# Mutating a nanobody against a bacterial DUF255 domain-containing protein

The target, a bacterial DUF255 domain-containing protein: MKYIVLTLLLISSLWSVELGWSDDYEASLKVAQKENKNLYILITSSTCGWCKKFKNTTLQDKEVLKMLNEKYILVHLDRDIDDFPSWMKVKSVPRHYFVTAKGKEIFTFLGYWDSLDFKSFLGDVEEKIKQDIK

The starting nanobody: QVQLVESGGGSVQPGESLRLSCQASGRLSDFYNVAWYRQAPGKQRELVARILDVGLTRYGDSAWGRFTISRDNTRNTVYLQMTSLNVEDTAVYYCNGKMENDDDPDEPLEYWGRGTQVTVSS

Backbone model:
């Protein structure tokens, strides 16, 4: 029991450490409230080749990272290890969630997306968020 | 057996409009991503437009400002409205769709239509 829990935390922590992102959803909500930001949450699995491709290509794009860091607290969660609120759909990965600081879903979408796709989607998400504030 | 069937291609003159349809044989709502690609003779296949089930879109450089993608789940159809067509738009247009794979959630199922020819000539 003790070693199993430690192993699971280390696996999740290593992936999240490589990204430099939080791996704790509940703690990230508190940070988001303090900073008055929404969350971007990337859900992956250790066996997901498309997730690895997203990490190694799209998430290496400096403009993608700039767009994400300006607006969001960044969170990475492993589908098979980490705890999720019951409303999250986590089976198919990579999955992308945009969540308010109070834990309400703004948007979700599925799949690997290259930098051009992902930047376009981020722009669309931001426009819809701006319109909803009005 | 899930199929995507394109229609609406044809021959038009420069400056005219054309609407392509991609009809799903099953439920379009099962596709989280539907896209139009095109391939002109001697060129690589390129993205024209993409629409996600949640309404997020991306347009390729060649389509920007002239084409509009939309989806109608009640008709099981994704549309590509093309305006201000020019000779460089001559190509075979292919519908592509991706859905979740219940047997392997790490690997989406991908479907391609046979394509529809669009010819723009003066």
């Amino acid at each position: 029991m003790k070693y199993i829990v430690l192993t699971l935390l280390l696996i999740s922590s290593l992936w999240s450490v490589e990204l430099g992102w939080s791996d704790d959803y509940e703690a990230s909500l508190k940070v988001a409230q303090k900073e008055n930001k929404n969350l971007y949450i990337l859900i992956t699995s250790s066996t997901c080749g498309w997730c690895k491709k997203f990490k190694n290509t799209t998430l290496q794009d400096k403009e993608v990272l700039k767009m994400l860091n300006e607006k969001y607290i960044l969170v990475h969660l492993d589908r098979d290890i980490d705890d999720f609120p019951s409303w999250m759909k986590v089976k198919s990965v990579p999955r992308h969630y945009f969540v308010t600081a109070k834990g309400k879903e703004i948007f979700t979408f599925l799949g690997y997306w290259d930098s051009l796709d992902f930047k376009s989607f981020l722009g669309d998400v931001e426009e819809k968020i701006k319109q909803d504030i009005k | 057996q899930v199929q995507l069937v394109e229609s609406g291609g044809g021959s038009v003159q420069p400056g005219e409009s054309l609407r392509l349809s991609c009809q799903a044989s099953g439920r379009l709502s099962d596709f989280y991503n539907v896209a139009w690609y095109r391939q002109a003779p001697g060129k690589q296949r390129e993205l024209v437009a993409r629409i996600l089930d949640v309404g997020l879109t991306r347009y390729g450089d060649s389509a920007w400002g002239r084409f509009t993608i939309s989806r109608d789940n009640t008709r099981n159809t994704v549309y590509l409205q093309m305006t201000s067509l020019n000779v460089e738009d001559t190509a075979v247009y292919y519908c592509n769709g991706k859905m979740e794979n219940d047997d392997d959630p790490d690997e989406p199922l991908e479907y391609w239509g046979r394509g529809t020819q669009v010819t723009v000539s003066s």

The target site has a hydrophobic patch formed by strand residues F107, F109 and L110, loop residue W113 and helix residues F121 and V125. Acidic D114, D117 and D124 lie alongside. The nanobody's CDR1 and CDR2 cover this area, while CDR3 reaches the target's loops around S45, R79 and S92.

Numbering is sequential along each chain, not an antibody scheme, and all mutations are in the nanobody. Every structure here is computed, and every outcome reflects how a prediction model rates the interface, not a measurement.

## Step 1: R50->L

R50->L, in CDR2, comes out ahead of the start in the prediction. Arginine lies against target W113 and forms a salt bridge with D117, while leucine keeps only the W113 contact. A nonpolar side chain may suit that ring, but the contacts don't explain the gain. This becomes the working design.

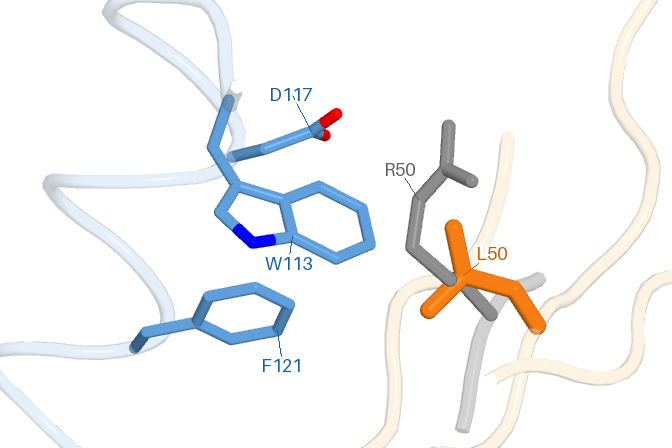
R50->L near target W113, D117 and F121, with the old side chain gray, the new one orange and target residues blue. Each close-up shows one of several predicted models, with close polar atoms joined by dashes; the text counts only contacts that most of the models share.

## Step 2: L50->R and V54->P

Together, these CDR2 mutations score level with the working design. Arginine regains the salt bridge to target D117, and proline touches target F107 as valine does. Binder P105 and D106 each lose a hydrogen bond, so gains and losses may cancel. The working design keeps L50.

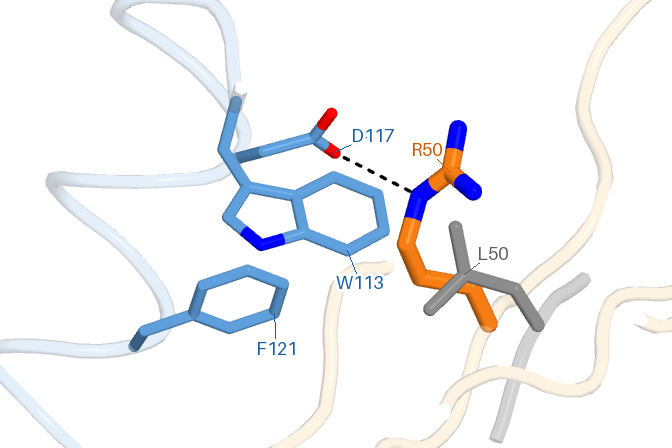
L50->R with target W113, D117 and F121.

## Step 3: L50->R and M99->E

With L50->R in CDR2 and M99->E in CDR3, the modelled interaction gets stronger, and both carry forward. R50 pairs with target D117 and touches W113 and F121, while binder Y32 and N33 gain contact with that tryptophan.

The design now differs from the start only by M99->E, which points to glutamate as the useful change. Neither residue at 99 steadily touches the target, so the effect may be indirect.

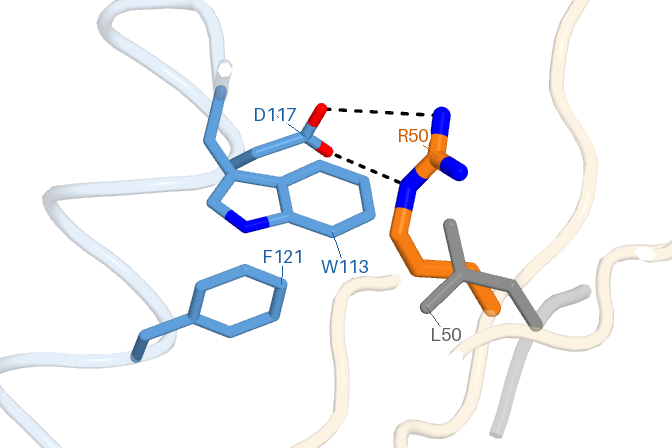
L50->R beside target W113, D117 and F121.

## Step 4: R50->I and P108->V

R50->I in CDR2 plus P108->V in CDR3 scores far below the working design and is dropped. Isoleucine keeps target W113 but loses D117 and F121. Binder P108 only grazes target W50, and valine makes no lasting contact.

Leucine does well without the salt bridge, so that loss is an incomplete explanation. Isoleucine's branching near the backbone, or a looser CDR3 without proline, could be responsible.

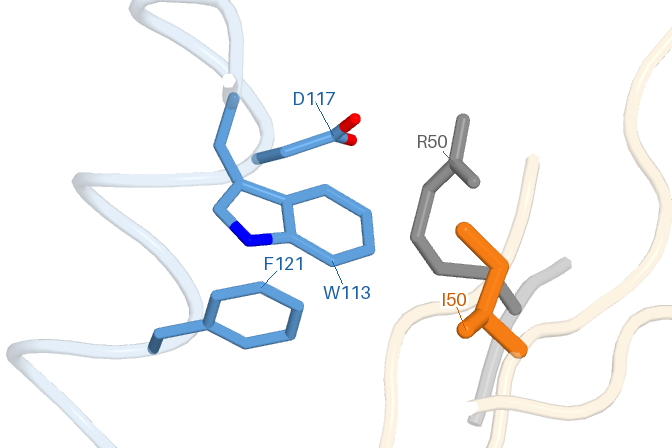
R50->I with target W113, D117 and F121.

## Step 5: E100->F

E100->F, in CDR3, is expected to hurt badly, so glutamate stays. It hydrogen-bonds to target S92 and rests against L110, whereas the variant has no reliable placement on the target. Phenylalanine cannot make that bond and may be too bulky here.

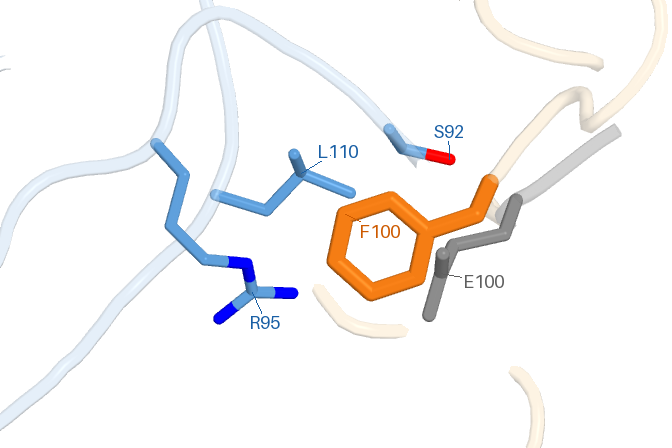
E100->F laid onto the earlier pose, with target S92, R95 and L110.

## Step 6: V54->M and L56->F

This CDR2 pair falls far behind in the prediction and is discarded. Binder V54 touches target F107, and L56 nestles among F107, F109, F121, D124 and V125. The model cannot dock the variant with confidence. Two larger side chains may crowd the patch, though this step cannot separate their effects.

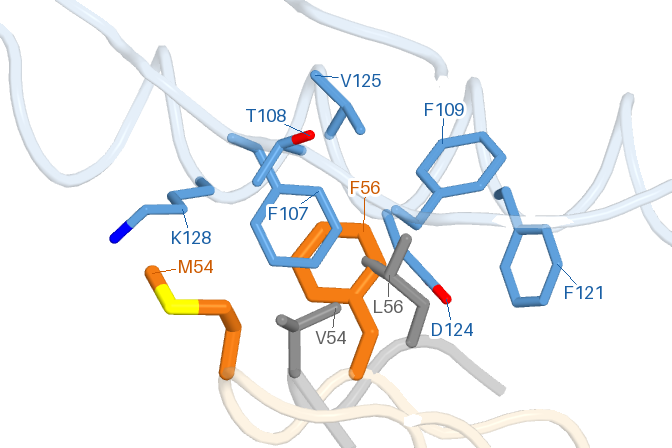
L56->F and V54->M near target F107, F109, F121 and V125.

## Step 7: D106->T

D106->T, in CDR3, leaves the modelled interaction about the same and is not adopted. Aspartate hydrogen-bonds to target S45 and T47, pairs with R79 and touches C48. Threonine keeps only C48. Those polar bonds seem to add little, perhaps because water serves the same groups equally well.

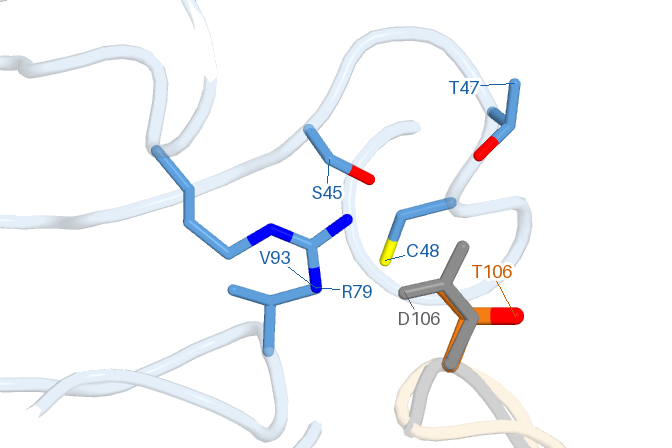
D106->T with target S45, T47, C48 and R79.

## Step 8: Y32->S and L52->V

Y32->S in CDR1 with L52->V in CDR2 underperforms heavily in silico, and neither is kept. The tyrosine covers target L110 and W113, and the leucine meets F109, W113 and F121. No convincing complex emerges after the change, plausibly because smaller side chains leave the hydrophobic patch underfilled.

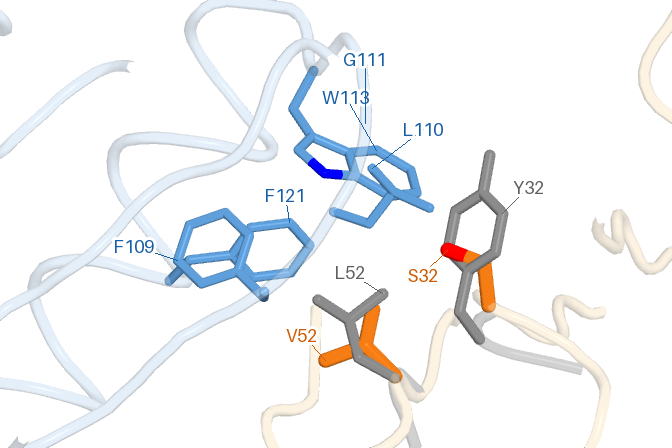
L52->V and Y32->S laid onto the earlier pose, with target F109, L110, W113 and F121.

## Step 9: L52->V, L56->I and P105->M

These mutations, two in CDR2 and one in CDR3, score far below the working design and are set aside. The original leucines share target F109 and F121, while P105 sits against target K91 and S92, its backbone bonded to S92 and V93. The variant's placement is uncertain. Altered hydrophobic shape, a more flexible CDR3, or both could be at fault.

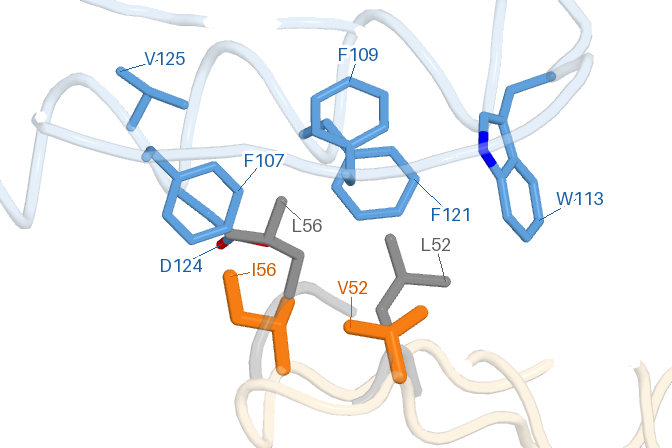
L56->I and L52->V with target F107, F109, W113 and F121.

## Step 10: Y32->F, L56->W and R58->K

Changing Y32 in CDR1 along with L56 and R58 in CDR2 makes the modelled interaction much weaker, so the working design stands. R58 forms salt bridges with target D114 and D117, and the variant yields no trustworthy pose. Lysine may span two carboxylates less well, or tryptophan may overfill the space by target F121. Phenylalanine at 32 removes only a hydroxyl.

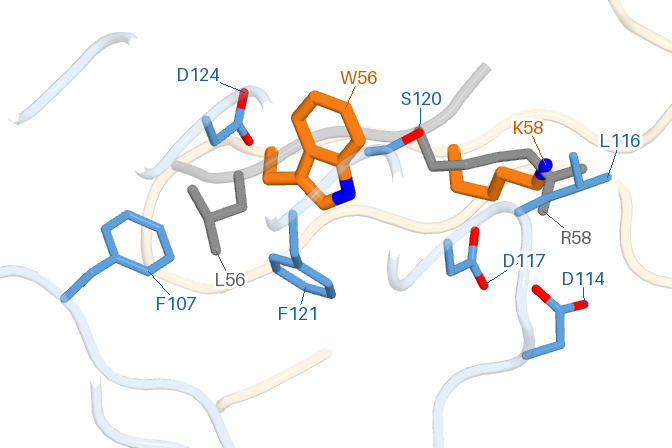
L56->W and R58->K with target F107, D114, D117 and F121.

## Step 11: P105->S

P105->S, in CDR3, comes out far behind in the prediction and is rejected. Proline rests on target K91 and S92, and with serine the model finds no dependable arrangement. The rigid ring probably shapes the loop for its backbone bond to target V93.

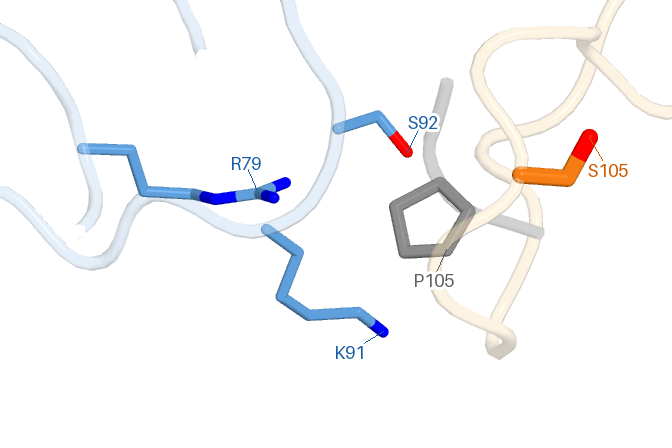
P105->S with target R79, K91 and S92.

## Step 12: N33->A, L56->F and K98->M

This trio, one mutation per CDR, outperforms the working design in silico and replaces it. A33 touches target W113 as asparagine does, F56 keeps leucine's partners, and position 98 has no steady contact either way. Binder R50 and T57 lose some contact.

Phenylalanine may fit well among target F107, F109 and F121, but no mutation can be credited alone. Its presence here suggests that step 6 suffers from V54->M or from that pairing.

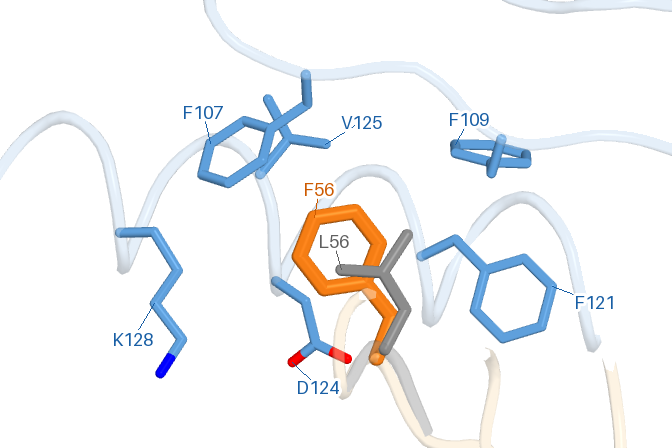
L56->F among target F107, F109, F121 and V125.

## Step 13: Y32->F

Y32->F, in CDR1, scores about even with the working design, which keeps tyrosine. Both rings lie against target L110 and W113, so the hydroxyl appears dispensable.

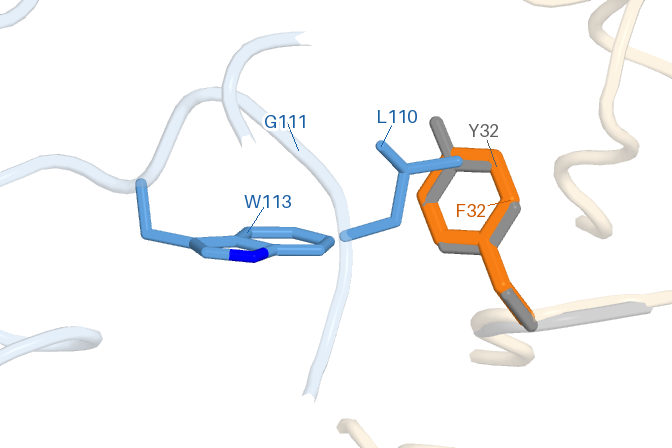
Y32->F with target L110, G111 and W113.

## Step 14: R58->F and P108->M

R58->F in CDR2 with P108->M in CDR3 is expected to hurt greatly, and both are dropped. Phenylalanine still touches target D117 and S120 but gives up L116 and the salt bridges to D114 and D117. Methionine, like proline, just brushes target W50. The lost charge is the likelier cause, though proline may also support CDR3.

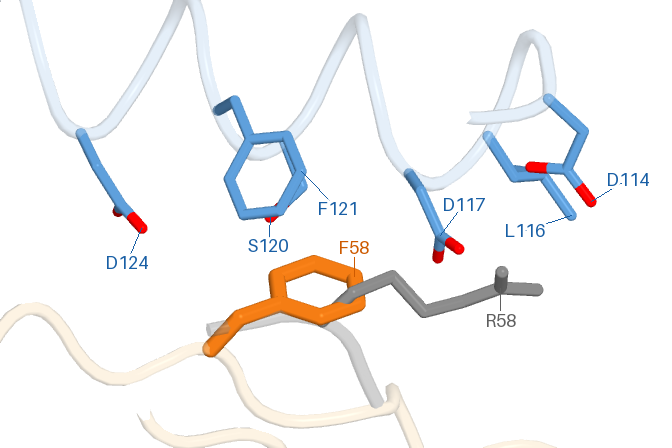
R58->F with target D114, L116, D117 and S120.

## Step 15: Y32->R, L52->A and P105->R

These mutations, one in each CDR, land far behind in the prediction and are not kept. The nanobody shifts on the target. R32 bonds to the backbone of target Y112 but leaves L110, A52 loses target F109, and R105 abandons target K91, S92 and V93. New CDR3 contacts with target W50 and K53 apparently cannot compensate.

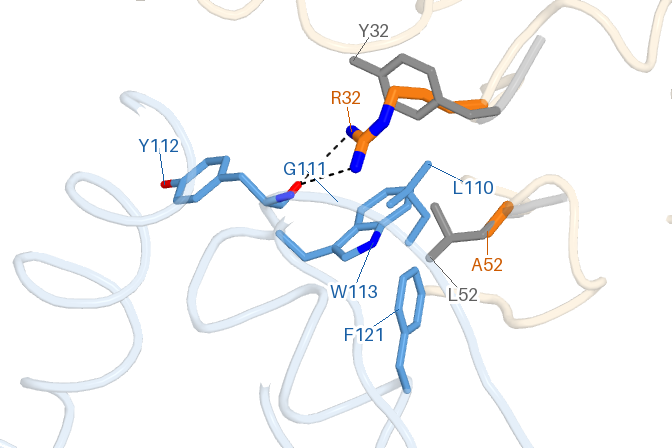
Y32->R and L52->A with target F109's neighbors L110, Y112, W113 and F121, the old binder laid onto the new pose.

## The resulting design

The best design comes from step 12 and carries N33->A, L56->F, K98->M and M99->E. It scores far above the start, with a confidently predicted interface.

Its sequence: QVQLVESGGGSVQPGESLRLSCQASGRLSDFYAVAWYRQAPGKQRELVARILDVGFTRYGDSAWGRFTISRDNTRNTVYLQMTSLNVEDTAVYYCNGMEENDDDPDEPLEYWGRGTQVTVSS

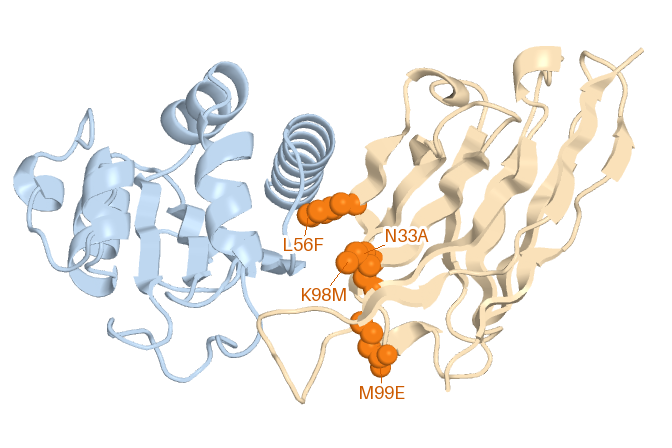
The final complex, with the target pale blue, the nanobody pale orange and side chains that differ from the start as orange spheres.

## What this target wants

The predictions favor covering the target's hydrophobic patch with an aromatic ring at binder position 32, leucine at 52, and phenylalanine or leucine at 56. They favor arginine at 58, facing target D114 and D117, while position 50 accepts arginine or leucine.

In CDR3, they favor glutamate at 100 and proline at 105 against the target's S92 loop. Glutamate at 99 appears to help indirectly, and 106 tolerates threonine. A33 and M98 belong to the best design, but their individual worth is unknown.

The clearest changes to avoid are E100->F and P105->S. Shrinking L52 or replacing R58 or P108 also accompanies large predicted losses, though always alongside other mutations.